A minibinder against a phage NlpC/P60 endopeptidase

The starting design was a 75-residue minibinder that laid two helices and its N-terminal loop against the target, an NlpC/P60 domain-containing endopeptidase from an uncultured Caudovirales phage. Every structure and binding outcome here was predicted by computer, and none was measured.

Target sequence: MEVSEIPAWCEAFIGLPYEPGGKTRDGLDCWGLFNLVWSEQFGRPLPDYDGIMWRKGASPAEVSAGASTYCSRFAIIPDGEERVGDAIMFRMRGHPFHVAMVIAPGWMLHVEEKTDSCVARYRSIHWETRIVNFYRYE

Starting binder sequence: SVVENYTPEELRAVLKEIFDAGADEAKERGETPEEFRKRLRRDVLKHARKYGVNVKLVIKILKELFEEYLKKLAQ

Here is the predicted structure of the unmutated complex.
Amino acid sequence: MEVSEIPAWCEAFIGLPYEPGGKTRDGLDCWGLFNLVWSEQFGRPLPDYDGIMWRKGASPAEVSAGASTYCSRFAIIPDGEERVGDAIMFRMRGHPFHVAMVIAPGWMLHVEEKTDSCVARYRSIHWETRIVNFYRYE
Amino acid sequence: SVVENYTPEELRAVLKEIFDAGADEAKERGETPEEFRKRLRRDVLKHARKYGVNVKLVIKILKELFEEYLKKLAQ
């Protein structure tokens, strides 16, 4: 599992700043980054996406419920069958609302509060315990 | 398959993130501190073994984090 398996196009999406509810290169939240990649790299914006996963004042439970509802329109992918472009949902602070994109086996692209977007291993002690599901936009 | 190498400081930071997320989850689930301790320890040790992380150090750090957690609950 080598870093060389990460697609070169990922470089365009690394180092982008975080912004709650953000949808552009000037500021993105986790779903905004996922949608940006689908729009720019795969040419298929997410259906009905408008940043509803995050709003000012939303509780973690409200954000989690919005994410779960939105994910119900995707196929659930068995662990180990994920492929480039699939979403990884993580449990954060007790709720499944953080999303990342699979970009190679064991590697993800994501953005979190307080950091710029980056590549990280989801097959790690750091992240693997918190994986909820893999999802595929078909 | 991939062995992860951490300094003790790096490992503590990673385990602190996992711990804090798990503590919030325990609150949402209504788990007692002991139920939380058992679940978190089991899950973290499983992954420590999988990725070749120093199990003795993991146990030490988790014990320290749980002691801090219990002290905060008593306040």

The binder's N-terminal loop met the target's Arg121, Ser124 and Ile125. Its first helix crossed target His126 and reached Arg130 and Arg93, while its second faced Arg123, Ser124, Ile125, Glu128 and Thr129. All substitutions were in the binder, and any residue numbered above 75 belongs to the target.

The first candidate was p.Glu4Pro/p.Ala21Val/p.Ala48Thr, and its predicted affinity for the target decreased. Glu4, in the loop, had lain against target Ser124 and hydrogen-bonded to the backbone of Ile125. Helical Ala21 had touched Arg130, and Ala48 had grazed Ile125. The variant could not be placed reliably, perhaps because proline constrained the loop or because branched side chains suited the helices less well than alanine.

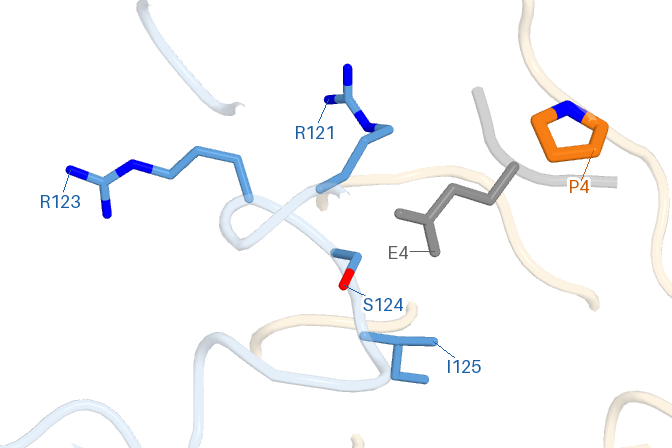
The p.Glu4Pro substitution near target Arg121, Ser124 and Ile125, with the old side chain gray, the new one orange and target residues blue. The close-ups each come from a single predicted structure, whose polar contacts are dashed; the description keeps to bonds found in a majority of the models.

Against the target, p.Val14Ile/p.Ile18Thr made for a worse binder in the prediction. Both first-helix residues had rested on target His126, and Ile18 also on Ile125. No dependable complex emerged. Threonine may have been too polar for this patch, or isoleucine too large at 14.

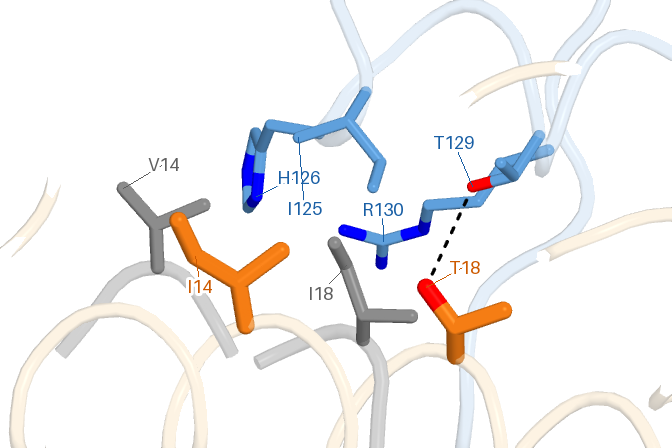
The p.Val14Ile/p.Ile18Thr substitutions with target Ile125, His126, Thr129 and Arg130.

What p.Tyr6Met/p.Asp24Leu produced was weaker predicted binding. Loop residue Tyr6 had covered target Ile125, and Asp24, on the first helix, had met Arg93. The new contacts were uncertain, but the candidate gave up both a rigid ring and a negative charge beside an arginine.

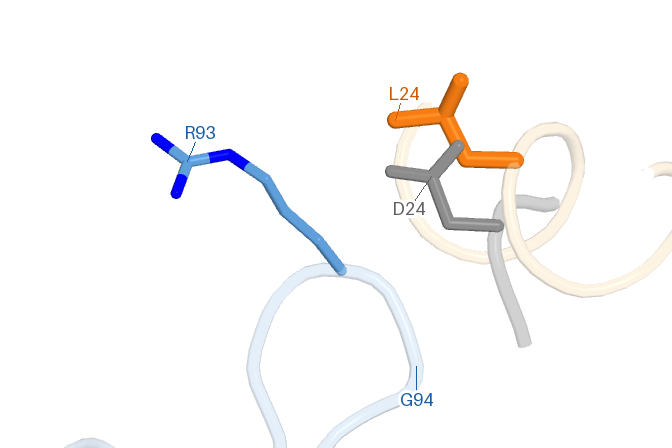
The p.Asp24Leu substitution beside target Arg93 and Gly94.

Think of the next candidate, p.Glu17Arg/p.Asp24Ser/p.Tyr51Val, as a downgrade to computed binding. Glu17 had hydrogen-bonded to target His126, and Asp24 had touched Arg93. Tyr51, on the second helix, had lain along Arg123 and Ser124 and hydrogen-bonded to Glu128. With the arrangement unresolved, I can only suggest that arginine was unwelcome near target Arg130, or that valine lacked tyrosine's reach.

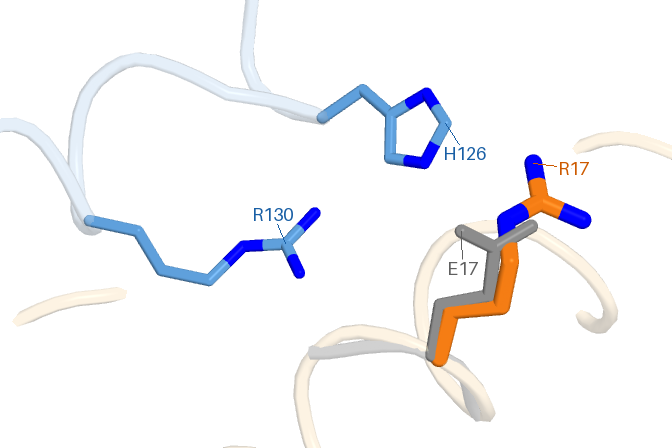
The p.Glu17Arg substitution near target His126 and Arg130.

Following p.Glu28Asp/p.His47Tyr/p.Tyr51Leu, the modelled complex showed impaired binding and had no well-defined geometry. Glu28 had made no lasting contact, so suspicion fell on the second helix. Tyrosine may have crowded the site His47 occupied against target Ile125, Glu128 and Thr129, and leucine could not reproduce Tyr51's hydrogen bond.

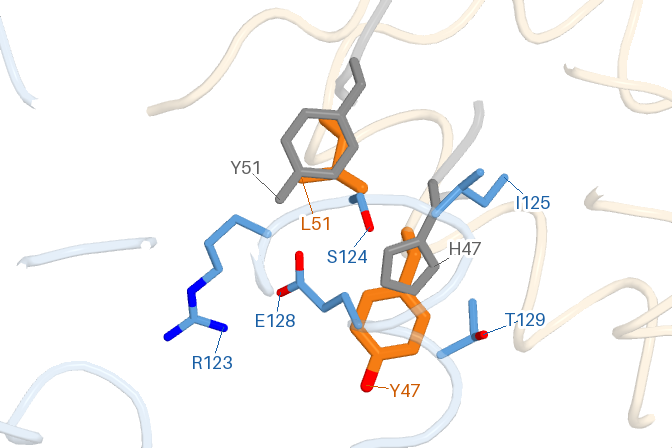
The p.His47Tyr/p.Tyr51Leu substitutions against target Arg123, Ser124, Ile125, Glu128 and Thr129.

In the p.Val2Trp/p.Val14Gln variant, predicted recognition of the target was poorer. The two valines had made compact contacts with target Arg121 and His126, respectively. One replacement added bulk and the other polarity, and the uncertain placement left open which mattered.

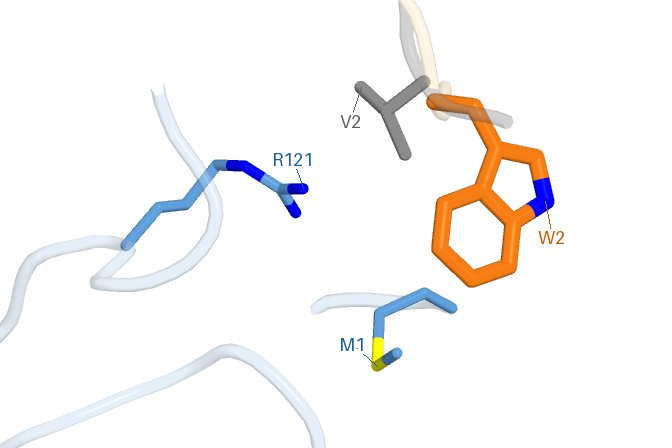
The p.Val2Trp substitution near target Met1 and Arg121.

The p.Glu4Lys/p.Glu25Tyr/p.Glu28Asp variant's computed affinity decreased. Glu4 had held the target's Ile125 backbone, Glu25 had brushed Arg91, and Glu28 had stood clear. No convincing binding mode was found. Removing two acids and adding a lysine plausibly worked against this arginine-rich surface.

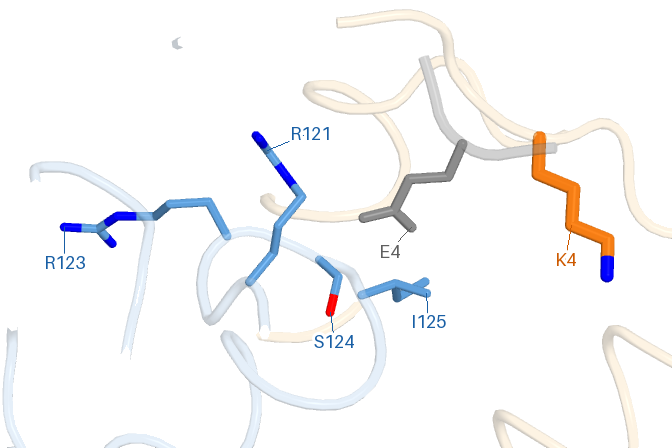
The p.Glu4Lys substitution beside target Arg121, Arg123, Ser124 and Ile125.

The p.Glu4Asp/p.Tyr6Trp pair made for a worse predicted binder, again without a trustworthy structure. Both substitutions kept the chemical character of residues that had contacted target Ile125. Aspartate is shorter and tryptophan larger, however, so the loop may have depended on a close fit.

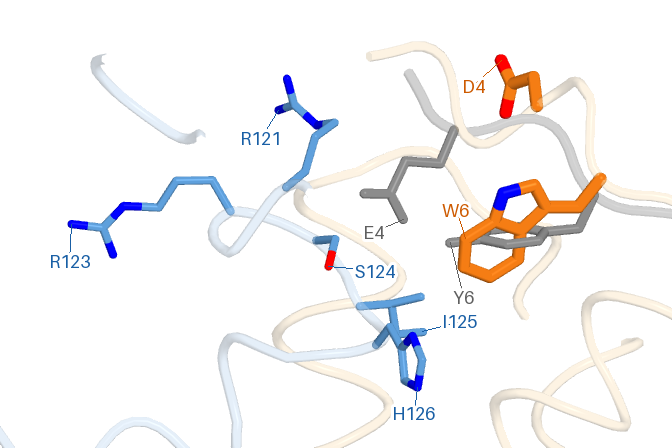
The p.Glu4Asp/p.Tyr6Trp substitutions around target Arg121, Ser124, Ile125 and His126.

What p.Val2Pro/p.Ala13Pro produced was tighter predicted binding. Pro2 only skimmed target Arg121, where valine had sat firmly, and position 13, in the first helix, made no persistent contact before or after. Ile18 also lost its packing against Ile125. These contacts did not explain the gain, though the prolines may have adjusted the backbone. This became the best design so far, and both were carried forward.

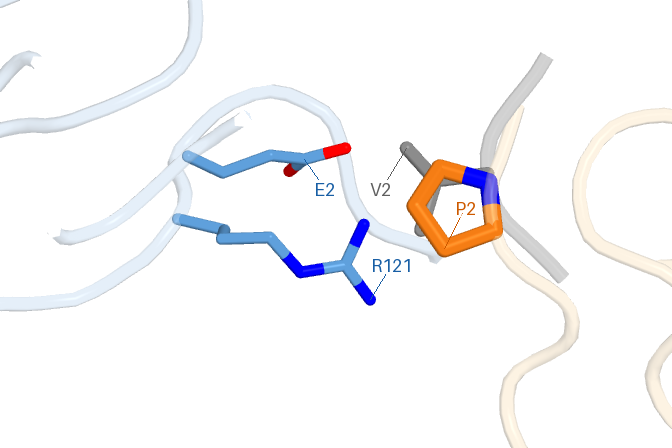
The p.Val2Pro substitution near the target's Glu2 and Arg121.

On that background, p.Ile18Val/p.Lys27Glu/p.His47Leu was a large upgrade to predicted binding. Ile18 had been only loosely touching the target, whereas Val18 settled against His126. Leu47 kept histidine's partners, Ile125, Glu128 and Thr129, with a wholly nonpolar side chain, and position 27 stayed out of contact. Binder Leu15 and Val44 now also reached Ile125. A snugger hydrophobic enclosure of that isoleucine was a plausible cause, although no substitution was tested alone. All three were kept in the new best design so far.

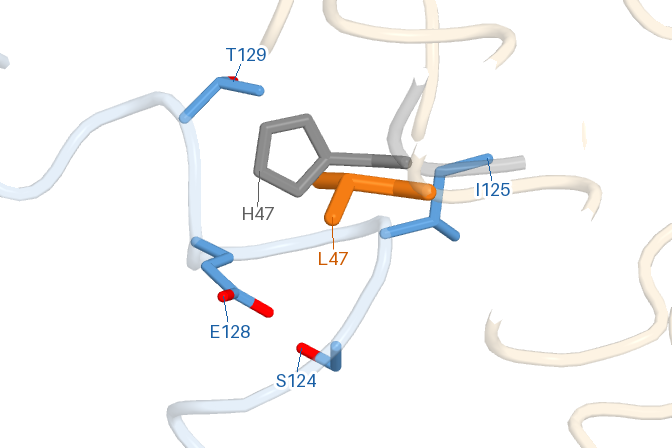
The p.His47Leu substitution against target Ser124, Ile125, Glu128 and Thr129.

Following p.Glu4Gln/p.Leu15Phe, the complex showed severely impaired binding in the model. By now Glu4 had added a salt bridge with target Arg121, which neutral glutamine could not form. Phenylalanine may also have overfilled Leu15's place beside Ile125, but the structure was too doubtful to tell.

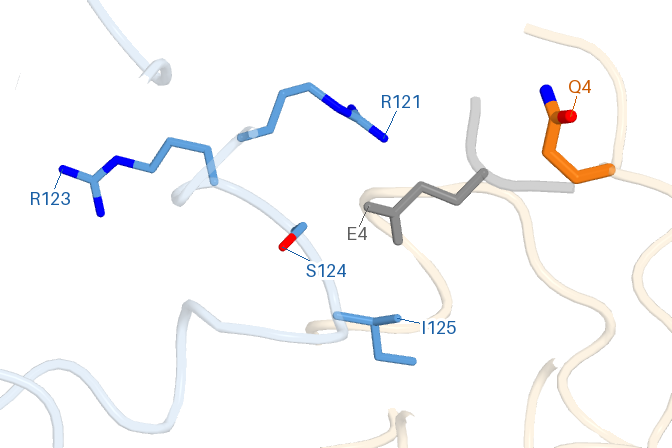
The p.Glu4Gln substitution near target Arg121, Ser124 and Ile125.

In the p.Glu4His/p.Glu17Tyr/p.Tyr51Ser variant, computed recognition was far poorer, with no settled orientation. The glutamates had formed salt bridges with target Arg121 and Arg130, and Glu17 had also bonded to His126. Tyr51 had hydrogen-bonded to Glu128 and the Arg123 backbone. Losing both charges and the long aromatic side chain probably removed too many anchors.

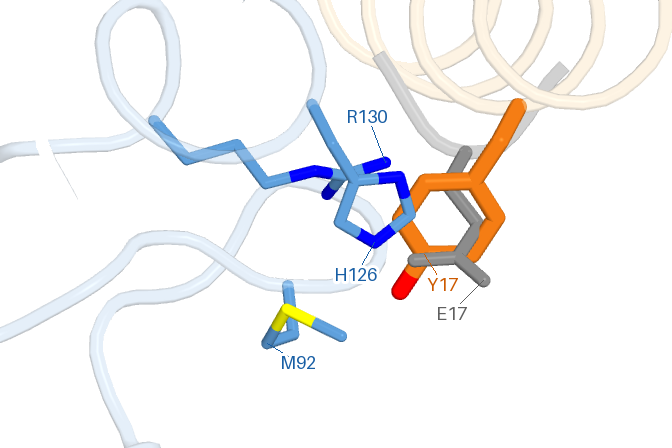
The p.Glu17Tyr substitution with target Met92, His126 and Arg130.

The p.Tyr6Trp/p.Val14Gln variant's predicted affinity fell sharply, and its position on the target was unclear. Tyr6 and Val14 had covered the adjacent target residues Ile125 and His126. Each replacement had appeared in an earlier setback, though never alone, which hinted that extra bulk at 6 or polarity at 14 fitted badly.

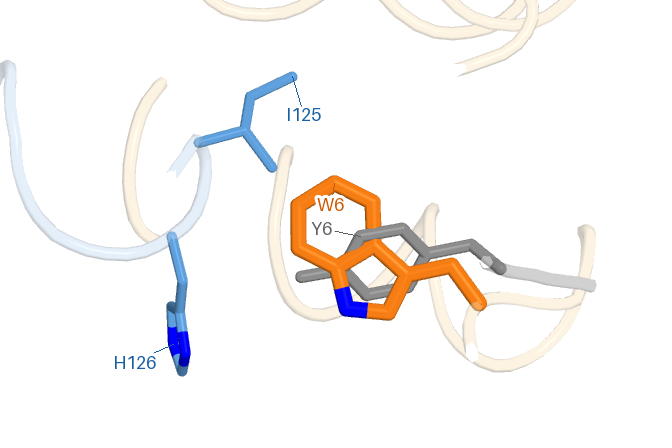
The p.Tyr6Trp substitution beside target Ile125 and His126.

Against the target, p.Glu17Ala/p.Val18Pro made for a much worse modelled binder. Alanine could not maintain Glu17's bonds to target His126 and Arg130, and a proline in mid-helix may have distorted the turn where Val18 met His126. No credible complex remained to inspect.

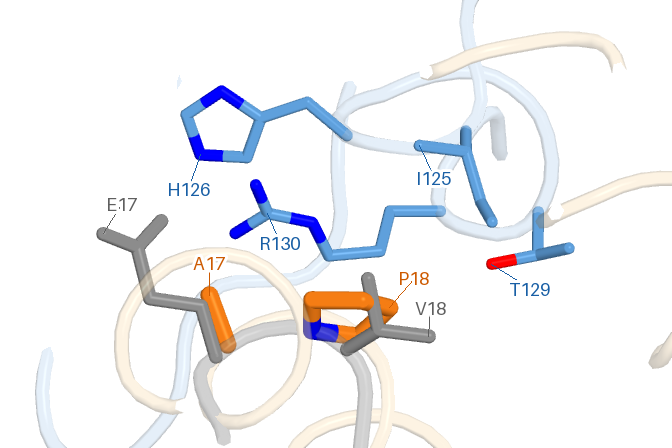
The p.Glu17Ala/p.Val18Pro substitutions near target Ile125, His126, Thr129 and Arg130.

What p.Glu4Asp/p.Leu15Ser produced was far weaker predicted binding, with the fit left undetermined. Aspartate retained the charge but may have been too short to engage both target Arg121 and the Ile125 backbone. Small, polar serine would also have withdrawn Leu15's hydrophobic cover from Ile125.

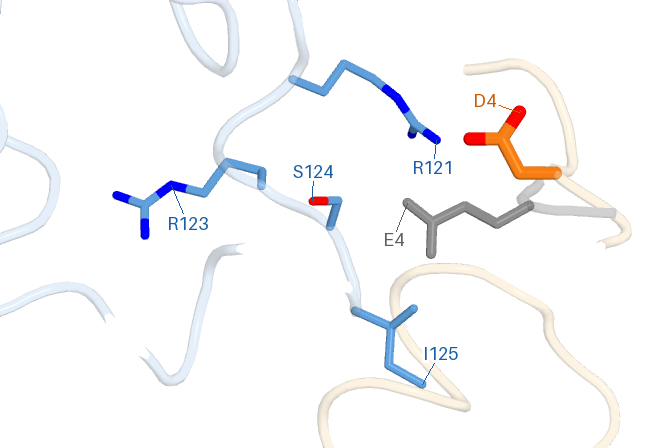
The p.Glu4Asp substitution with target Arg121, Ser124 and Ile125.

Think of p.Pro2Glu/p.Val18Ile as a major downgrade to expected binding. Pro2 had by then come to rest against target Arg121, and Val18 against His126. The variant had no reliable placement, even though glutamate might seem a natural partner for arginine. Either proline's rigidity mattered, or the restored isoleucine's extra carbon disturbed the closer fit.

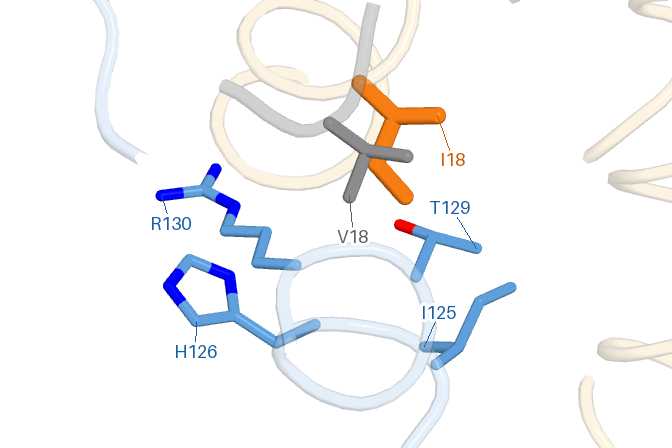
The p.Val18Ile substitution near target Ile125, His126, Thr129 and Arg130.

Following p.Asp24Phe/p.Lys50Leu, the complex showed essentially unchanged predicted binding. Asp24 had lightly touched target Met92, Arg93 and Gly94, and phenylalanine merely brushed Gly94. Leu50, on the second helix, gave up lysine's salt bridge to Glu128 and made no lasting contact. That bridge therefore seemed dispensable, unless the two substitutions offset each other. Neither was kept.

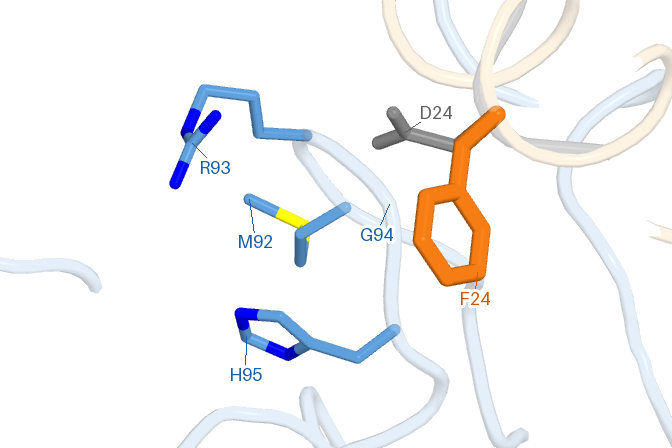
The p.Asp24Phe substitution beside target Met92, Arg93, Gly94 and His95.

The best design overall thus carried p.Val2Pro/p.Ala13Pro/p.Ile18Val/p.Lys27Glu/p.His47Leu. It was predicted to bind far better than the start, through a confidently modelled interface.

Final binder sequence: SPVENYTPEELRPVLKEVFDAGADEAEERGETPEEFRKRLRRDVLKLARKYGVNVKLVIKILKELFEEYLKKLAQ

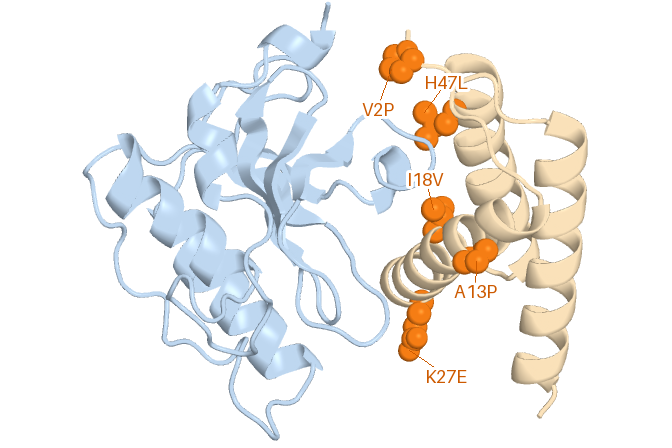
The whole final complex, with the target pale blue, the binder pale orange and side chains that differ from the start as orange spheres.

So what did this target want? The predictions favored a close hydrophobic enclosure of its Ile125, supplied by binder Tyr6, Leu15, Val44, Leu47 and Val53, with compact valines at 14 and 18 against His126. Around that core they favored acids facing the target's arginines: Glu4 to Arg121, Glu17 to Arg130 and, in the final model, Asp20 to Arg93 and Glu25 to Arg91. Tyr51 contributed a ring along Arg123 and Ser124 and hydrogen bonds to Glu128 and the Arg123 backbone. Prolines at 2 and 13 helped as a pair, for unclear reasons, while positions 24 and 50 looked more forgiving.

Since substitutions always came in groups, the cautions apply to patterns more than to single residues. The predictions disfavored candidates that replaced Glu4, Glu17 or Tyr51, put proline at 18, or brought extra bulk or polarity to the side chains covering the target's Ile125 and His126.